A minibinder against a Streptococcus CAAX amino protease family protein

The target was a CAAX amino protease family protein from Streptococcus, and the sequence used may represent a single domain of it. The binder was a 94-residue minibinder.

Target sequence: MSDAFADVAKMKKIKEDIKNHEGQLVELTLENGRKRERNRIGRLTEVYQSLFIVEFTDDSNVPGAINNTTVESYTYSDILTEKTLIRYLDAAEQAELENK

Starting binder sequence: EEERKIYELELSHRLRDKNGKILHDAGPRKFRGDSEEEAARNIIGYLSETLEEIDGVFEIEISVKGKISEKTFRKIRRALPSIIPESEIRILLQ

This is the structural model for those sequences.
Amino acid sequence: MSDAFADVAKMKKIKEDIKNHEGQLVELTLENGRKRERNRIGRLTEVYQSLFIVEFTDDSNVPGAINNTTVESYTYSDILTEKTLIRYLDAAEQAELENK
Amino acid sequence: EEERKIYELELSHRLRDKNGKILHDAGPRKFRGDSEEEAARNIIGYLSETLEEIDGVFEIEISVKGKISEKTFRKIRRALPSIIPESEIRILLQ
């Protein structure tokens, strides 16, 4: 499947991509082995050497309702092994979500 | 059952200096793993990295919520002194 040099290069790129998108919106999809997927959009709020943190806020359309915020950690290994899929929103997508 | 079982733990922690001043106060953060041990390792990694960024830590208060075995709790407790050998450690399970 892959060799050790390819995995090191992929991990380095994953870490660089995450660092470069700190503070921006990302879409995360959780793979559970039976193709059950949960995709959520959150803000990449903290980046560490072994893990990163994403903040998810459920949008409420009910006036006066309090939005639910969940802060979750992810490892770069989860991305490398595709246990978690990450997509970085482009500028148009991010502007659209932030103008709601 | 071979549907991926996801273990989830919530961690809150508070760091104080020797005078009791709060240096860091992090609310609940979720840590996941394919096993209880993996979720605990991710907690240990996070604590290690936050402690490296903050000088003068004298006391750590840790609250862990979720299903955690006594064996796994002891692994967390045993790992922390190697990260912060000169600090007091207080761990609360919930």

The site on the target included a strand running from V71 to T75 and a loop from Y48 to S50, flanked by E46, L51 and I53. In the starting design, the binder's third strand paired with that target strand, and its first helix lay against the loop. All structures and outcomes described here were computed from models of the interface, and none was measured. Each mutant was made from, and compared with, the best design up to that point, called the working design.

With E49D, the binder's predicted hold on the target tightened greatly. In the first helix, the glutamate had hydrogen bonded to the backbone of target Q49 and S50 and to the S50 side chain. Aspartate kept these bonds and the contact with target Y48, though it no longer rested against Q49, and binder F31 gained a contact with target L51. The shorter side chain may have let the binder sit closer while still presenting a carboxylate to the loop. E49D was carried forward.

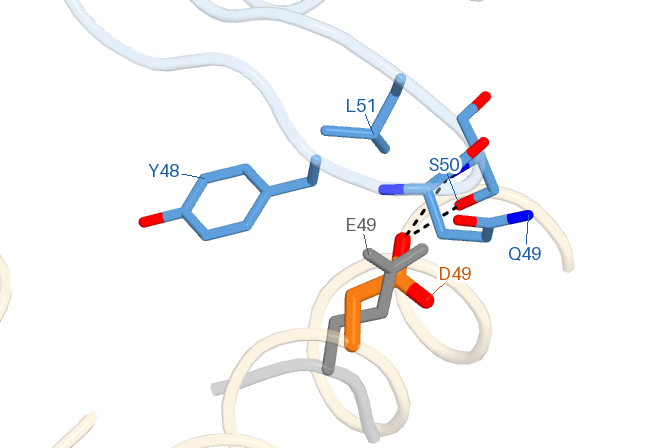
E49D, with the old side chain in gray, the new one in orange, and target Y48, Q49, S50 and L51 in blue. Dashes in these pictures mark polar contacts in a single prediction; the text follows the consensus of the predictions, so the two can differ.

Grafting R4K onto the working design left its modelled grip about the same. The arginine, in the binder's N-terminal loop, had hydrogen bonded to the backbone of target E31, whereas lysine found no lasting partner. That bond apparently contributed little, and R4 was retained.

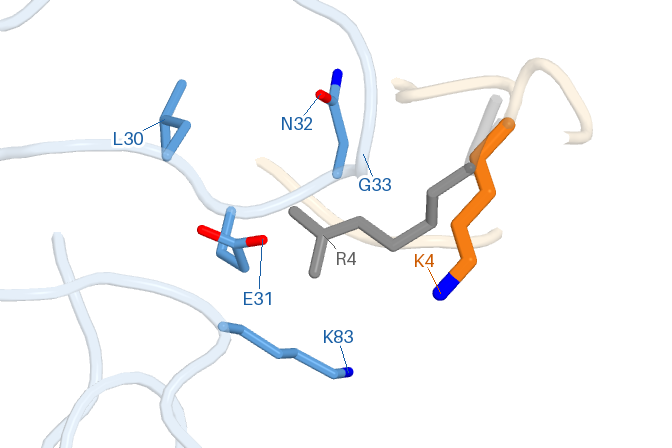
R4K beside target L30, E31, N32, G33 and K83.

The predicted affinity of the R29F mutant came out far behind that of the working design. R29, on the binder's third strand, had formed a salt bridge with target E46 and lain against V71. With phenylalanine, the binder could not be placed reliably on the target. An aromatic ring could in principle cover a valine but cannot pair with a carboxylate, so loss of the salt bridge was a likely cause.

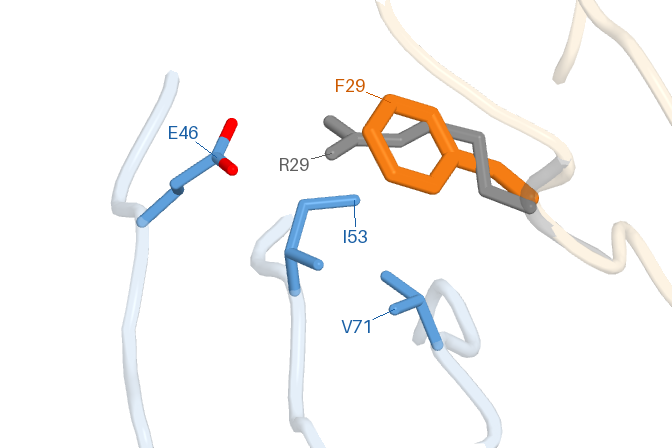
R29F laid onto the working design's pose, with target E46, I53 and V71.

For R4W+F31I, predicted affinity was severely compromised. Binder R4 had bonded to the backbone of target E31, and F31, on the third strand, had rested against target L51 and S73. The mutant had no dependable binding arrangement. A branched isoleucine may have failed to fill the space of the flat ring, but the effect could not be separated from that of the bulky tryptophan.

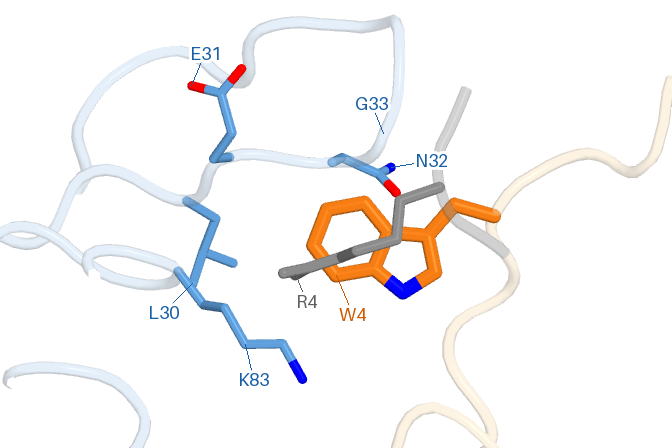
The R4W change near target L30, E31, N32, G33 and K83.

Following R32L, the complex was predicted to be much less stable. This third-strand arginine had touched target L30 and formed a salt bridge with E72, while also lying close to the positive charge of target R40. Leucine removed the charge altogether, and the binder's position became uncertain. The attraction to E72 probably outweighed any repulsion from R40.

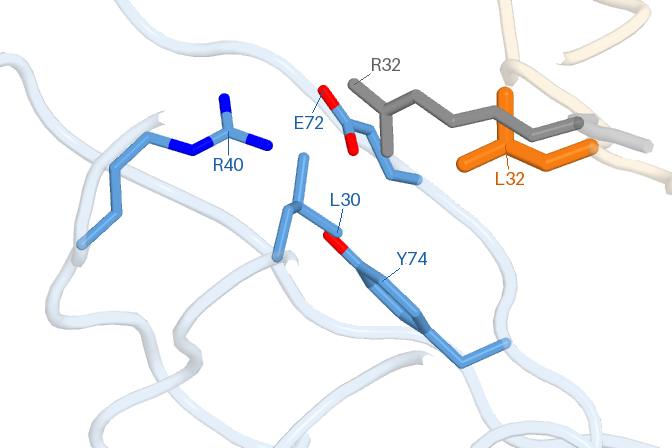
R32L with target L30, R40, E72 and Y74.

With Y46H, the computed hold on the target loosened sharply. The tyrosine projected from the binder's first helix onto target Y48 and L51, and no trustworthy complex was obtained with histidine. Its smaller, more polar ring presumably covered this hydrophobic patch less well.

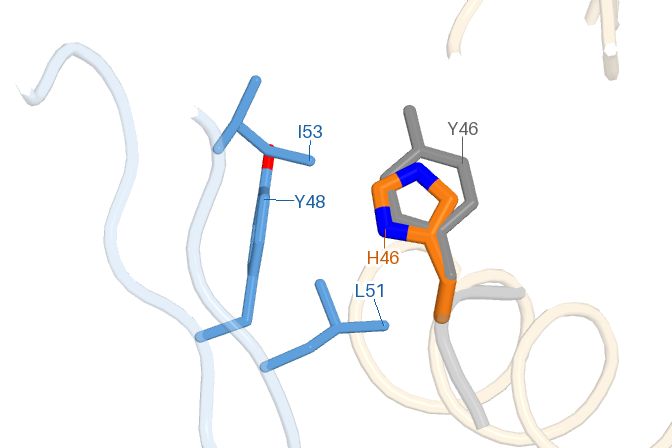
Y46H laid onto the working design's pose, with target Y48, L51 and I53.

Adding E2Y to the working design left its predicted grip essentially unchanged. The glutamate, near the binder's N terminus, had only grazed target G33, and tyrosine made no persistent contact. The ring seemed to have nothing to settle against, and the change was not kept.

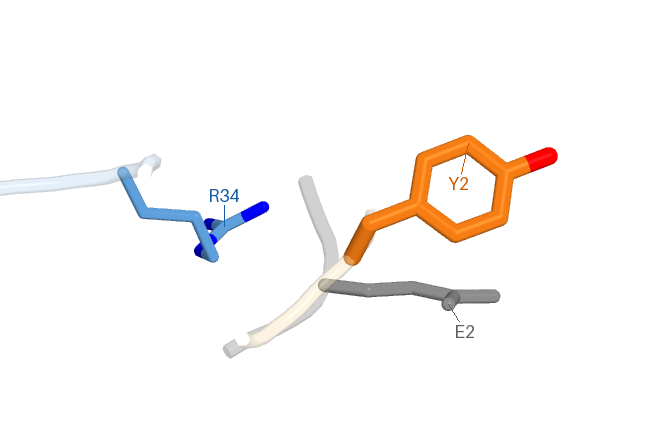
E2Y shown with target R34.

The modelled affinity of the H24K mutant came out ahead of the working design's. Histidine, on the binder's second strand, had made no steady contact, whereas lysine hydrogen bonded to target Y48. The longer, flexible side chain plausibly supplied the reach for that bond, although binder T50 lost its close contact with the same tyrosine. H24K joined E49D in the working design.

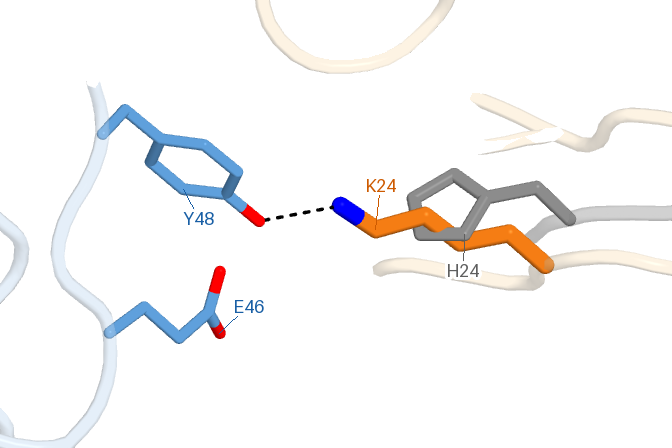
H24K beside target E46 and Y48.

For E3H+K30N, predicted affinity was more or less unaltered. Binder E3, in the N-terminal loop, had hydrogen bonded to target N32 and touched R34, and histidine held neither contact. On the third strand, N30 kept the backbone hydrogen bonds to target V71 and S73 and the contact with E72, lost the contact with T70, and added a hydrogen bond to E72. Binder R32 also gained contacts with target Y74 and the S73 backbone and was no longer close to R40. Gains and losses may have cancelled, and neither change was adopted.

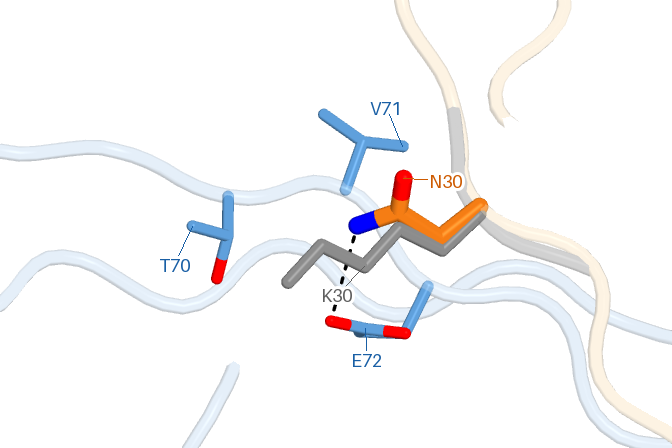
The K30N change with target T70, V71 and E72.

Following F31V, the modelled complex was far less stable. The phenylalanine had lain against both target L51 and S73, and with valine the binder took up no well-defined position. This single change suggested that a small branched residue could not replace the ring. It also made F31I a plausible contributor to the earlier loss with R4W+F31I.

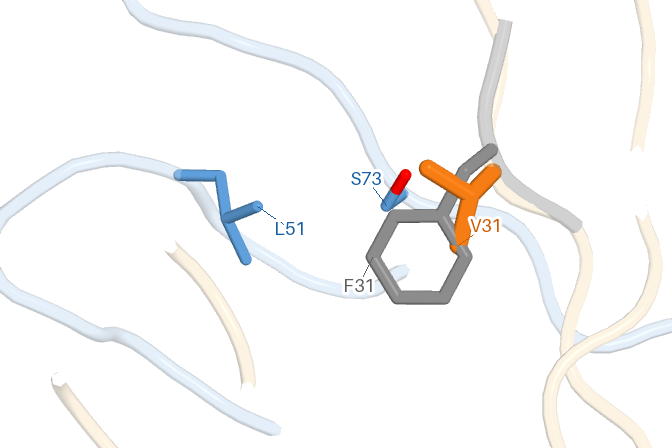
F31V laid onto the working design's pose, with target L51 and S73.

With E2D, the predicted hold was about the same. Binder E2 had brushed target G33 and R34, and the shorter aspartate had no regular partner. Together with E2Y, this suggested that the position lay outside the part of the interface that mattered. E2 stayed.

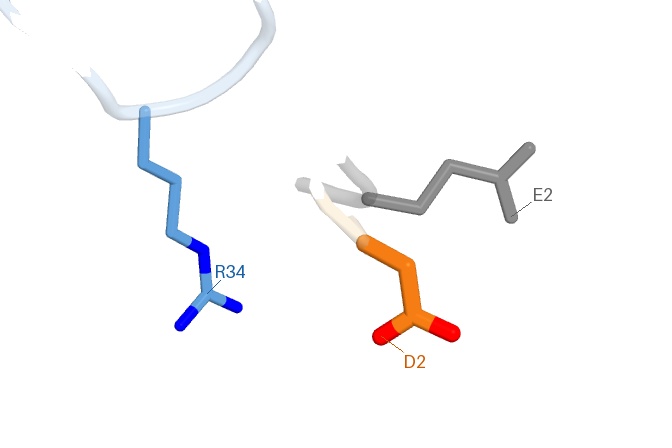
E2D shown with target R34.

Grafting K24F+K30T onto the working design greatly loosened its predicted grip. Binder K24 had hydrogen bonded to target Y48, while K30 had lain along target T70 and E72 and paired through its backbone with V71 and S73. The mutant gave no reliable complex. Phenylalanine could not donate the lysine's hydrogen bond, and threonine had less reach across the strand, so either or both could have been responsible.

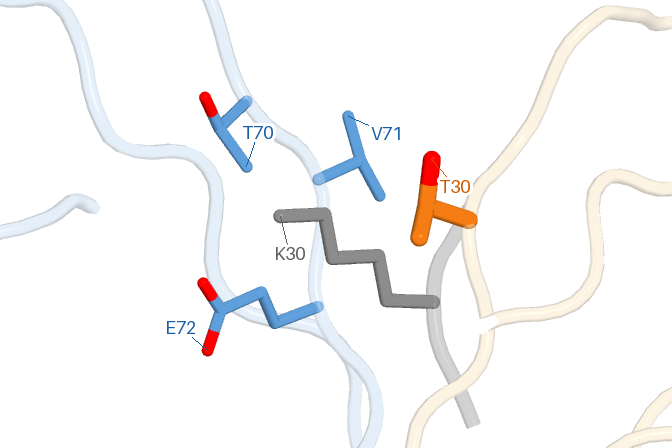
The K30T change with target T70, V71 and E72.

The computed affinity of the D49Y mutant fell far behind that of the working design. Binder D49 had nestled against target Y48 and Q49 and hydrogen bonded to Q49 and S50. With tyrosine, the binding arrangement was unresolved. A large ring probably could neither fit against the loop nor reproduce the bonds of a compact carboxylate.

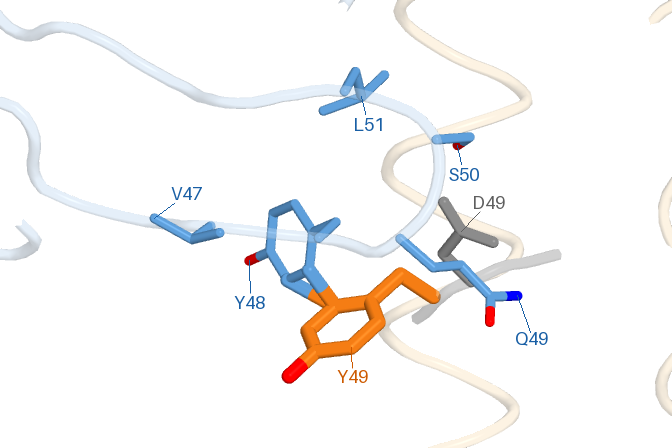
D49Y with target V47, Y48, Q49, S50 and L51.

For G45L+T50V, predicted affinity improved. Both positions lay on the binder's first helix, where G45 had scarcely reached target S50 and T50 had only skimmed target Y48. Leucine and valine made close contact with those respective residues. Binder E38 also gained a salt bridge with target K83, and binder Y46 reached target I53, while F31 lost its contact with target L51. A snugger fit of the helix was a reasonable explanation, though neither change could be credited alone. Both were carried forward.

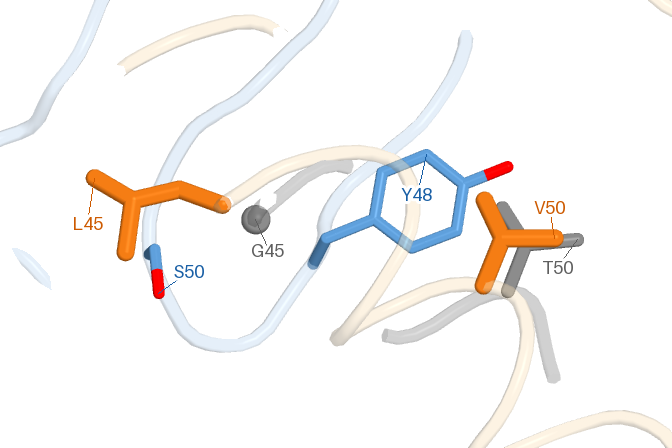
G45L+T50V beside target Y48 and S50.

Following F31L+D49F, the complex was computed to be much less stable. Binder F31 had rested on target S73, and D49 had touched target Y48, Q49 and S50, hydrogen bonding to the latter two. No dependable placement was found for the mutant. Phenylalanine could not make the aspartate's side-chain bonds, but both positions had already proved sensitive, so the loss could not be assigned to one.

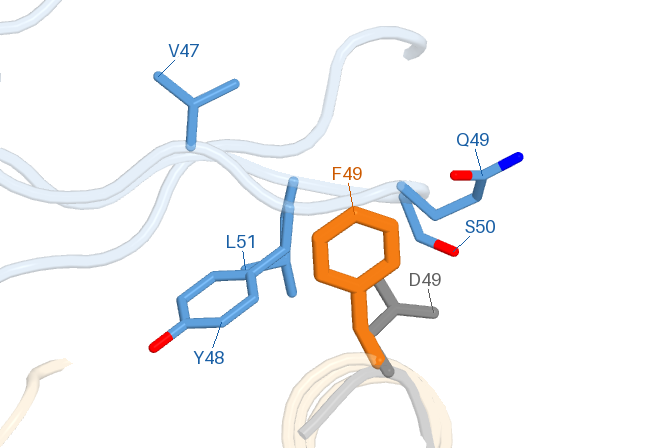
The D49F change laid onto the working design's pose, with target V47 through L51.

With L45V, the modelled hold was essentially unchanged. Leucine on the binder's helix had sat against target S50, which the shorter valine only grazed. That close contact therefore seemed unnecessary for the gain from G45L+T50V, although replacing glycine might still have helped by steadying the helix. L45 was retained.

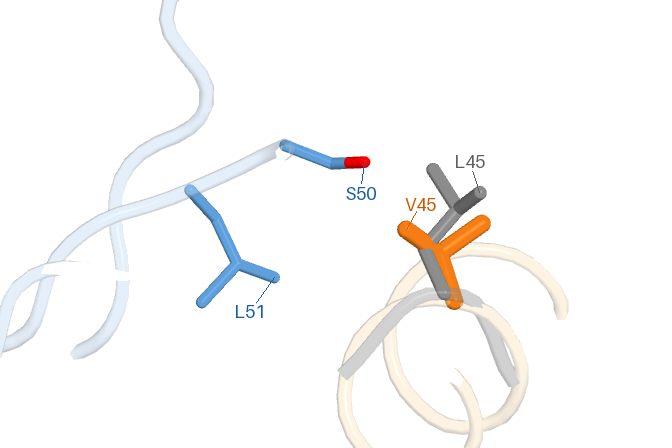
L45V beside target S50 and L51.

Introducing D49I into the working design loosened its predicted grip greatly. The aspartate's hydrogen bonds to target Q49 and S50 were beyond the chemistry of isoleucine, and the binder could not be positioned with confidence. As with D49Y, the result suggested that the loop needed a compact hydrogen bond acceptor more than added hydrophobic surface.

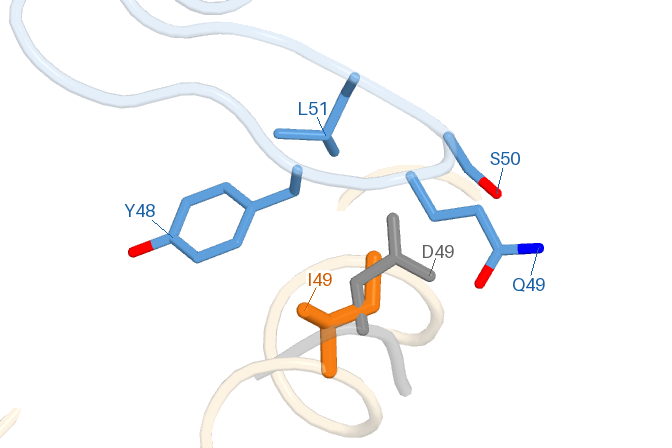
D49I with target Y48, Q49, S50 and L51.

The best design overall was H24K+G45L+E49D+T50V. Its predicted binding ranked far above that of the starting design, and its interface was modelled with confidence.

Final binder sequence: EEERKIYELELSHRLRDKNGKILKDAGPRKFRGDSEEEAARNIILYLSDVLEEIDGVFEIEISVKGKISEKTFRKIRRALPSIIPESEIRILLQ

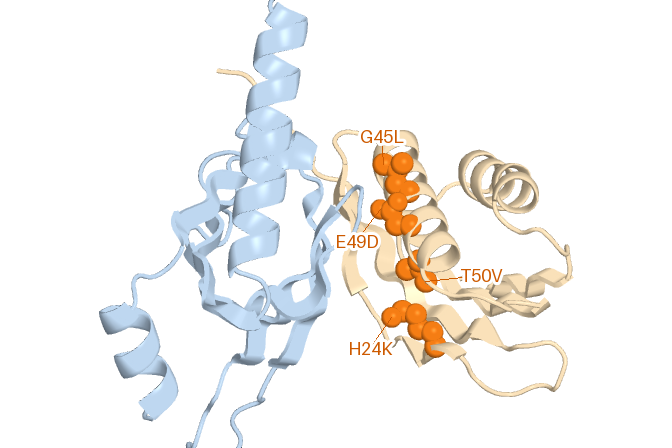
The final complex, with the target in pale blue, the binder in pale orange, and side chains that differ from the start as orange spheres.

The predictions favored a binder that engaged both the target's strand and its Y48 to S50 loop. Along the strand, this meant backbone pairing from binder position 30 to target V71 and S73, arginines at 29 and 32 to meet target E46 and E72, and phenylalanine at 31. At the loop, it meant a short carboxylate at binder position 49 to bond with target Q49 and S50, and tyrosine at 46 to cover target Y48, L51 and I53. Leucine or valine at binder position 45, together with valine at 50, was also favored. So was lysine at 24, although its bond to target Y48 was not among the final model's contacts, which left the reason uncertain.

The predictions argued against aromatic or hydrophobic residues at binder position 49, hydrophobic replacements for R29 or R32, valine at 31, histidine at 46, and the pair K24F+K30T. Single changes at positions 2 and 4 in the N-terminal loop made little difference to predicted binding.